Engineer: A cysteine at the very end of the target chain marks one edge of the site. The target is the SUEL-type lectin domain of Arabidopsis thaliana beta-galactosidase 7.

Its sequence is: AHEHNKVELSCHNRPISAVKFASFGNPLGHCGSFAVGTCQGDKDAAKTVAKECVGKLNCTVNVSSDTFGSTLDCGDSPKKLAVELEC

The starting minibinder is: QNSIIKKEEGGNYYVYIDFPDPNPTYVVIATDDKEEIDREFEEQRANFEAEVARRAAAAAAAQ

This is the structural model for those sequences.
Amino acid sequence: AHEHNKVELSCHNRPISAVKFASFGNPLGHCGSFAVGTCQGDKDAAKTVAKECVGKLNCTVNVSSDTFGSTLDCGDSPKKLAVELEC
Amino acid sequence: QNSIIKKEEGGNYYVYIDFPDPNPTYVVIATDDKEEIDREFEEQRANFEAEVARRAAAAAAAQ
């Protein structure tokens, strides 16, 4: 996969220090107050993103159920990834 | 330089939010649903404007 289903995460000139929140499903909220909605993938999204990204200036993560697990509980609803990084 | 942008690439849609001040925060929202990202952008833009105001007030108080 090239550019499809990918997201680039970056703290620009600083290493990514932590992942404050990550969820693939229907997360809710805003910076500082994100929460899992009614569904999410069955893998730990924050741990997954942190493993790929913490300590790096930038990283790329596939936005897919292969990465974040099955989202069957979301049904036909559109799915989205939300990530909040601490730099 | 705080920023919020909406981007489309290869059938996917993104909202990027960047607060690079002393406590930098970076937020990404990604989906393949255009209507969902348009709705998300409107919601996040409203919160973004409030957060920019909060950070400006905090900076002024720390003079």
């Amino acid at each position: 996969a090239h550019e499809h289903n990918k997201v680039e995460l970056s703290c620009h000139n600083r290493p990514i220090s932590a992942v404050k929140f990550a969820s693939f499903g229907n997360p809710l909220g805003h910076c500082g107050s994100f929460a899992v909605g009614t569904c999410q993938g069955d893998k730990d999204a924050a741990k997954t993103v942190a493993k790929e990204c913490v300590g790096k200036l930038n990283c790329t993560v596939n936005v897919s159920s292969d990465t974040f697990g099955s989202t069957l509980d979301c049904g036909d609803s559109p799915k989205k990834l939300a990530v909040e990084l601490e730099c | 330089q705080n920023s919020i942008i909406k981007k489309e690439e290869g059938g996917n849609y993104y909202v990027y939010i960047d607060f690079p001040d002393p406590n930098p925060t970076y937020v990404v929202i990604a989906t393949d649903d255009k209507e969902e990202i348009d709705r998300e952008f409107e919601e996040q833009r409203a919160n973004f404007e409030a957060e920019v105001a909060r950070r400006a007030a905090a900076a002024a108080a720390a003079q």

How do they meet?

Analyst: Every structure and binding effect here is computed, not measured. The binder's third strand and the preceding loop pair with the backbone of target L81, V83, L85 and C87, while its helix lies against target H30 and K80. Each step is compared with the reference, the best design so far.

Engineer: What comes of the binder replacements D18T in strand two, V28A in strand three and N47H in the helix?

Analyst: Computed binding goes up, and this becomes the reference. T18 keeps the hydrogen bond to target H12, and H47 adds one to target H30. A28 retains its backbone pairing but gives up target V7 and L9, while binder Y16 gains contact with V7. No single replacement can take the credit.

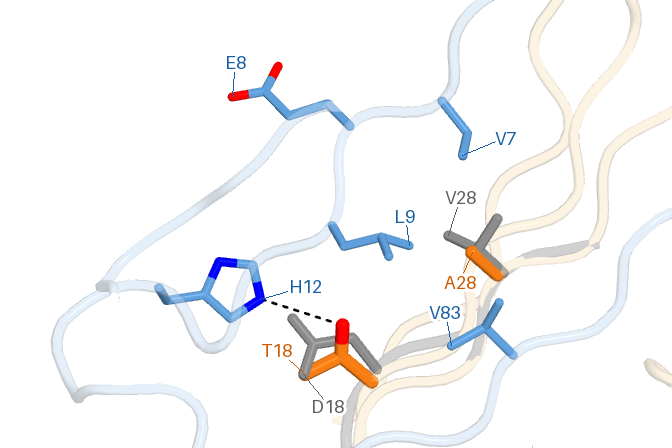
V28A and D18T are shown near target V7, L9, H12 and V83, with old side chains gray, new ones orange and target residues blue. Only one of the repeated predictions is pictured each time, with dashes for its possible hydrogen bonds; only those that persist from model to model count as bonds in the text.

Engineer: And E40W, in the helix?

Analyst: It is predicted to weaken binding, so E40 stays. Tryptophan touches target P27, L28, F34 and K80, but the salt bridge to K80 disappears. That charge pair seems worth more than the added surface.

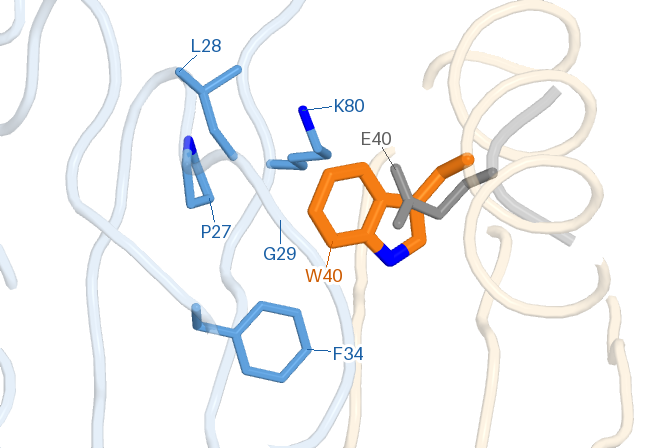
E40W is shown with target P27, L28, F34 and K80.

Engineer: What about A30W, in strand three?

Analyst: Computed binding goes up slightly, and W30 is kept. Alanine's side chain touches target V7, whereas tryptophan reaches target N5, F24, V63, K79, K80 and L81 with the backbone pairing intact. The ring probably fills a partly hydrophobic hollow.

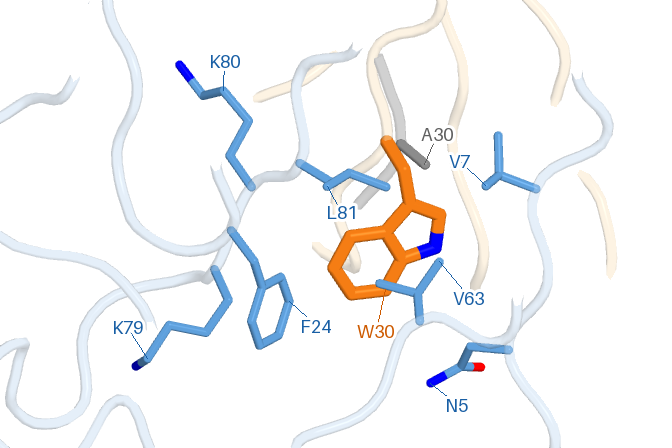
A30W is shown among target N5, F24, V63 and L81.

Engineer: How does E9K, in strand one, fare?

Analyst: Computed binding is essentially unchanged, and the reference stands. Neither glutamate nor lysine makes a lasting contact with the target here.

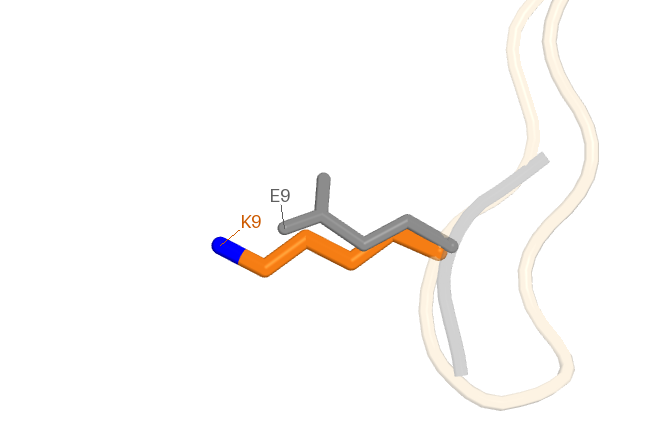
E9K is shown with no target residue near enough to draw.

Engineer: Suppose Y26E in strand three comes with D32F in the following loop?

Analyst: Predicted binding stays about level, so neither is kept. Position 26 trades target E8, L9 and S10 for C11, C87 and a hydrogen bond to H12, while binder T18 loses its own bond to that histidine. F32 rests against target H2 and P78, where aspartate only grazes P78 and K79. Gains and losses may cancel.

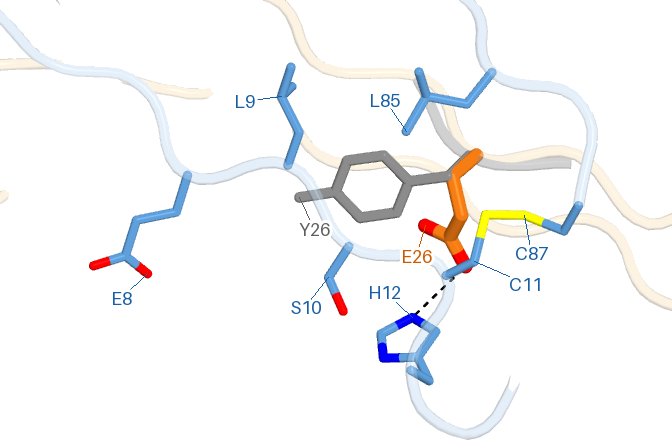
Y26E is shown with target S10, C11, H12, L85 and C87.

Engineer: What does E36K do in the helix?

Analyst: It is predicted to strengthen binding slightly, and joins the reference. Glutamate forms a salt bridge with target K80, whereas lysine merely brushes target P78. These contacts do not explain the gain.

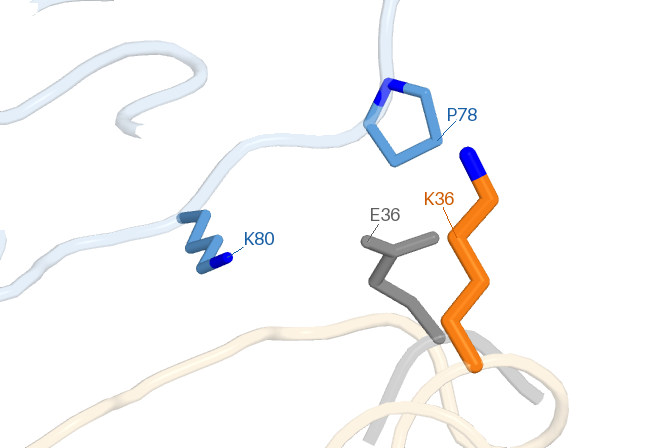
E36K is shown beside target P78 and K80.

Engineer: And E9R, in strand one?

Analyst: Computed binding hardly moves, so E9 remains. Arginine forms a salt bridge with target E8 where glutamate has no stable partner, but binder P24 loses its backbone bond to target C87, possibly offsetting it.

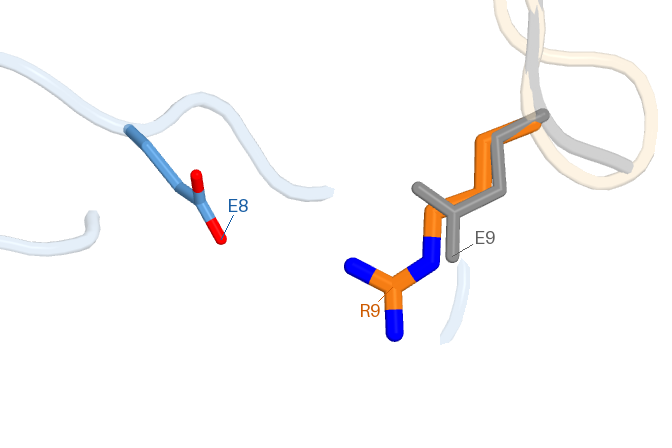
E9R is shown with target E8.

Engineer: What happens with V27K and I29L, both in strand three?

Analyst: Computed binding goes down sharply, and both are dropped. K27 keeps valine's neighbours, target C31, F34 and E84, and adds a salt bridge to E84. L29 holds target F34 and A82 but loses K80. Elsewhere, polar links to target H12, R14 and C87 vanish. A charge may sit poorly on this hydrophobic patch, and losing beta-branched residues may unsettle the strand, but the step cannot separate the replacements.

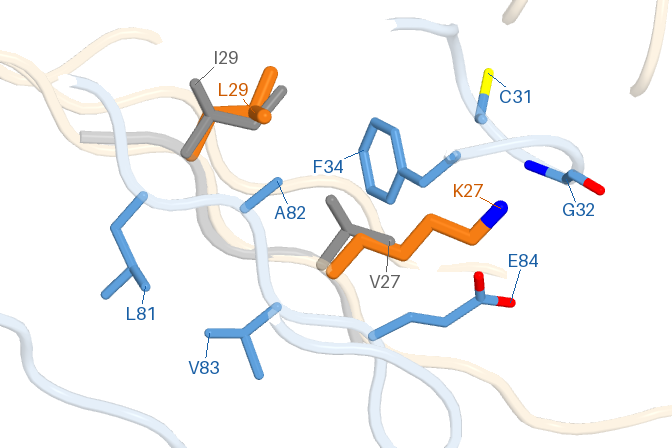
V27K and I29L are shown against target C31, F34, A82 and E84.

Engineer: How about N23I, in the loop before strand three, together with Y26E?

Analyst: The pair is predicted to strengthen binding, and both carry forward. Isoleucine lies against target E86, where asparagine has no settled contact. E26 again touches target C11 and C87 and takes over the hydrogen bond to target H12 from binder T18. Since Y26E brings no gain alongside D32F, I23 may matter more, though it is never tried alone.

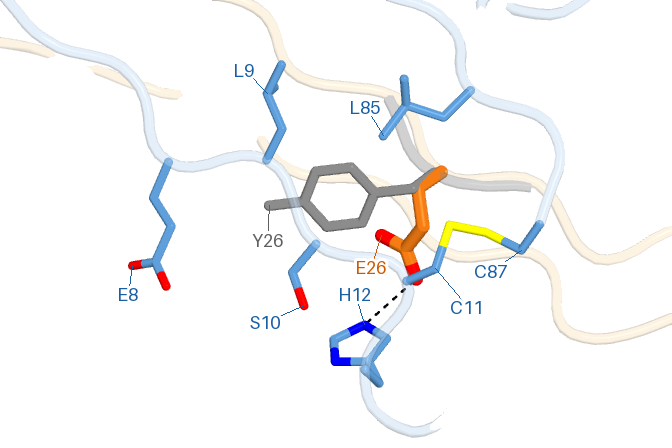
Y26E is shown near target C11, H12, L85 and C87.

Engineer: What if W30A restores the alanine?

Analyst: Computed binding goes down slightly, so W30 stays. Alanine regains target V7 but leaves the hollow around target F24 and V63, consistent with a modest contribution from the ring.

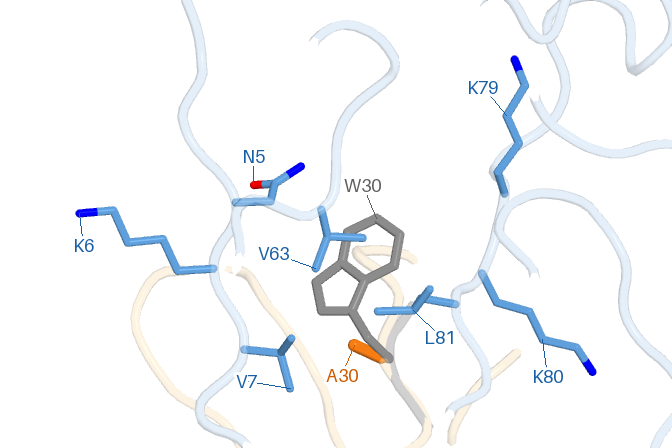
W30A is shown with target N5, V7, V63 and L81.

Engineer: And E40D, in the helix?

Analyst: There is no real change in computed binding, and E40 is retained. The shorter aspartate loses some packing against target K80 but preserves the salt bridge. Taken with E40W, this suggests that charge matters more than length.

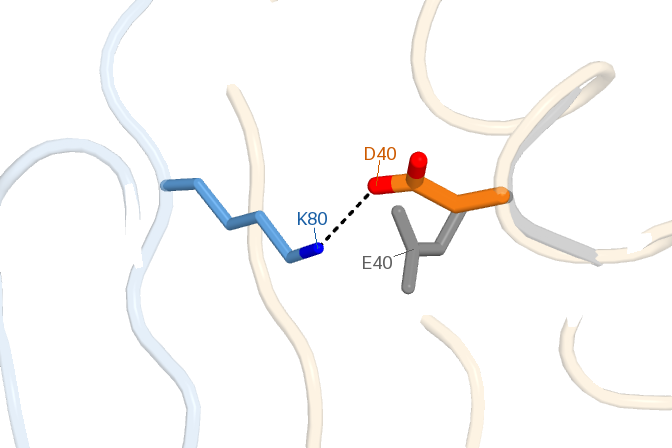
E40D is shown beside target K80.

Engineer: What does Q44H do, one helical turn along?

Analyst: It is predicted to weaken binding and is set aside. Glutamine hydrogen-bonds to the backbone of target G29, whereas histidine bonds to target H30 and touches F34. Binder I23 also loses target E86. The flexible amide plausibly reaches that backbone better than a rigid ring can.

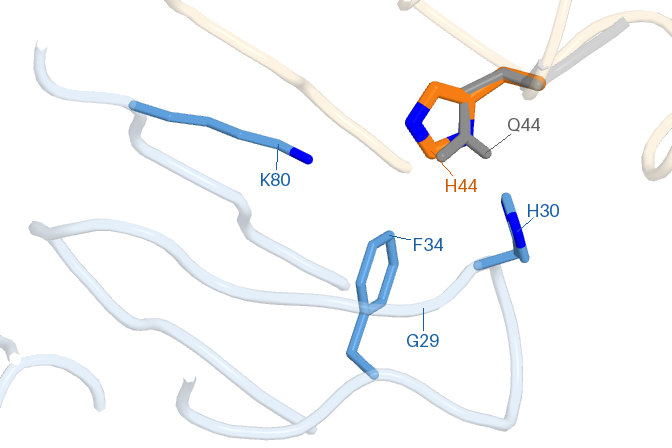
Q44H is shown with target G29, H30 and F34.

Engineer: How does E9R fare on the present reference?

Analyst: Computed binding goes up, and R9 is adopted. Arginine again turns an unengaged position into a salt bridge with target E8, this time with no contact lost elsewhere. The reference now carries I23 and E26, so the benefit appears to depend on the surrounding sequence.

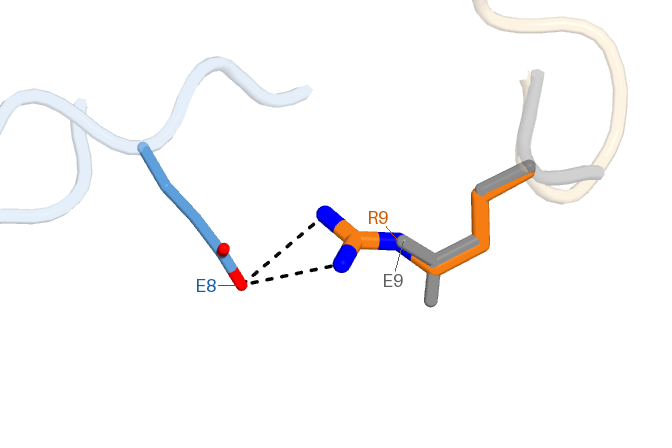
E9R is shown beside target E8.

Engineer: What about P24W, in the loop before strand three, with W30A?

Analyst: Predicted binding is about the same, and the reference holds. W24 keeps proline's contacts with target R14 and C87 and adds H12, while A30 again vacates the hollow. A small gain at binder position 24 might balance a small loss at 30.

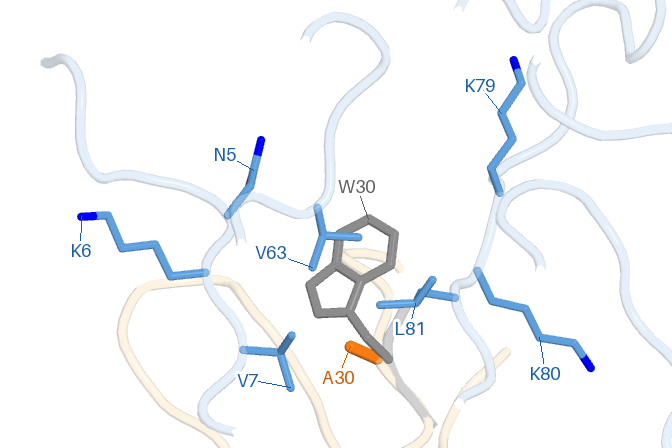
W30A is shown among target N5, V7, V63 and L81.

Engineer: And W30A with D32F in the loop and A62M near the helix's end?

Analyst: Together they are predicted to weaken binding greatly, and none is kept. In the reference, W30 fills the hollow, D32 skims target P78 and K79, and A62 has no persistent contact. The variant cannot be placed reliably on the target, so contacts cannot explain the drop or single out a replacement.

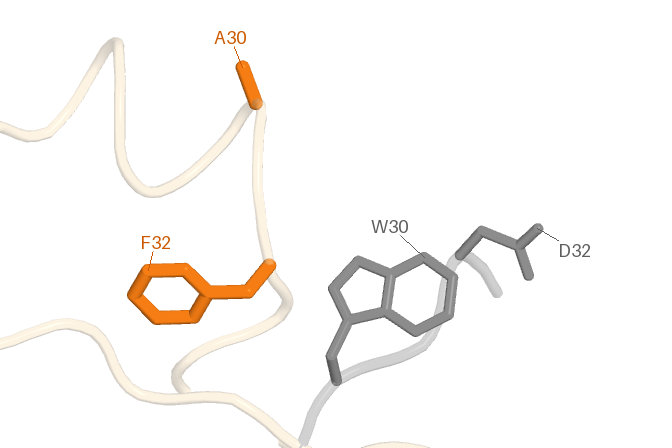
W30A and D32F are shown with the old binder overlaid on the new pose and no target residue near enough to draw.

Engineer: Which design is best overall?

Analyst: The one carrying E9R, D18T, N23I, Y26E, V28A, A30W, E36K and N47H. Its computed binding is far stronger than the starting design's, and its interface is predicted with confidence.

Its sequence is: QNSIIKKERGGNYYVYITFPDPIPTEVAIWTDDKEKIDREFEEQRAHFEAEVARRAAAAAAAQ

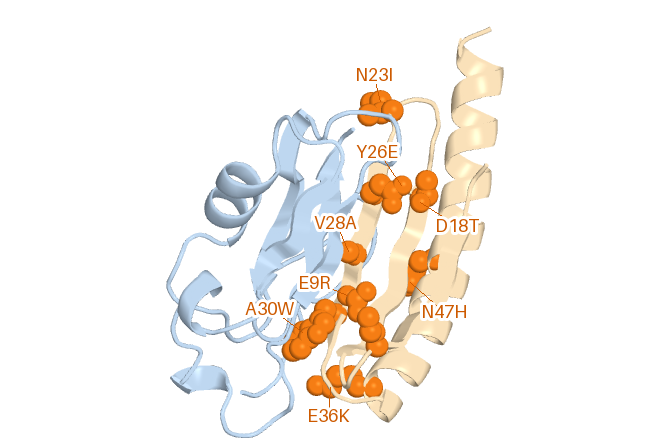
The whole final complex is shown with the target pale blue, the binder pale orange and side chains that differ from the start as orange spheres.

Engineer: So what does this target want from a binder?

Analyst: The predictions favor a strand paired with the target backbone from L81 to C87. Along it, they favor beta-branched hydrophobic residues at binder positions 27 and 29, against target F34, and modestly prefer tryptophan at 30, toward target F24 and V63. Binder I23 and E26 together suit the end near target E86 and H12.

Around that strand, they favor an acid at binder 40 for target K80, glutamine at 44 for the backbone of target G29 and, once I23 and E26 are present, arginine at 9 for target E8. They argue against trading the acid at 40 for tryptophan, putting histidine at 44, or combining lysine at 27 with leucine at 29, even though each of those changes adds a new contact.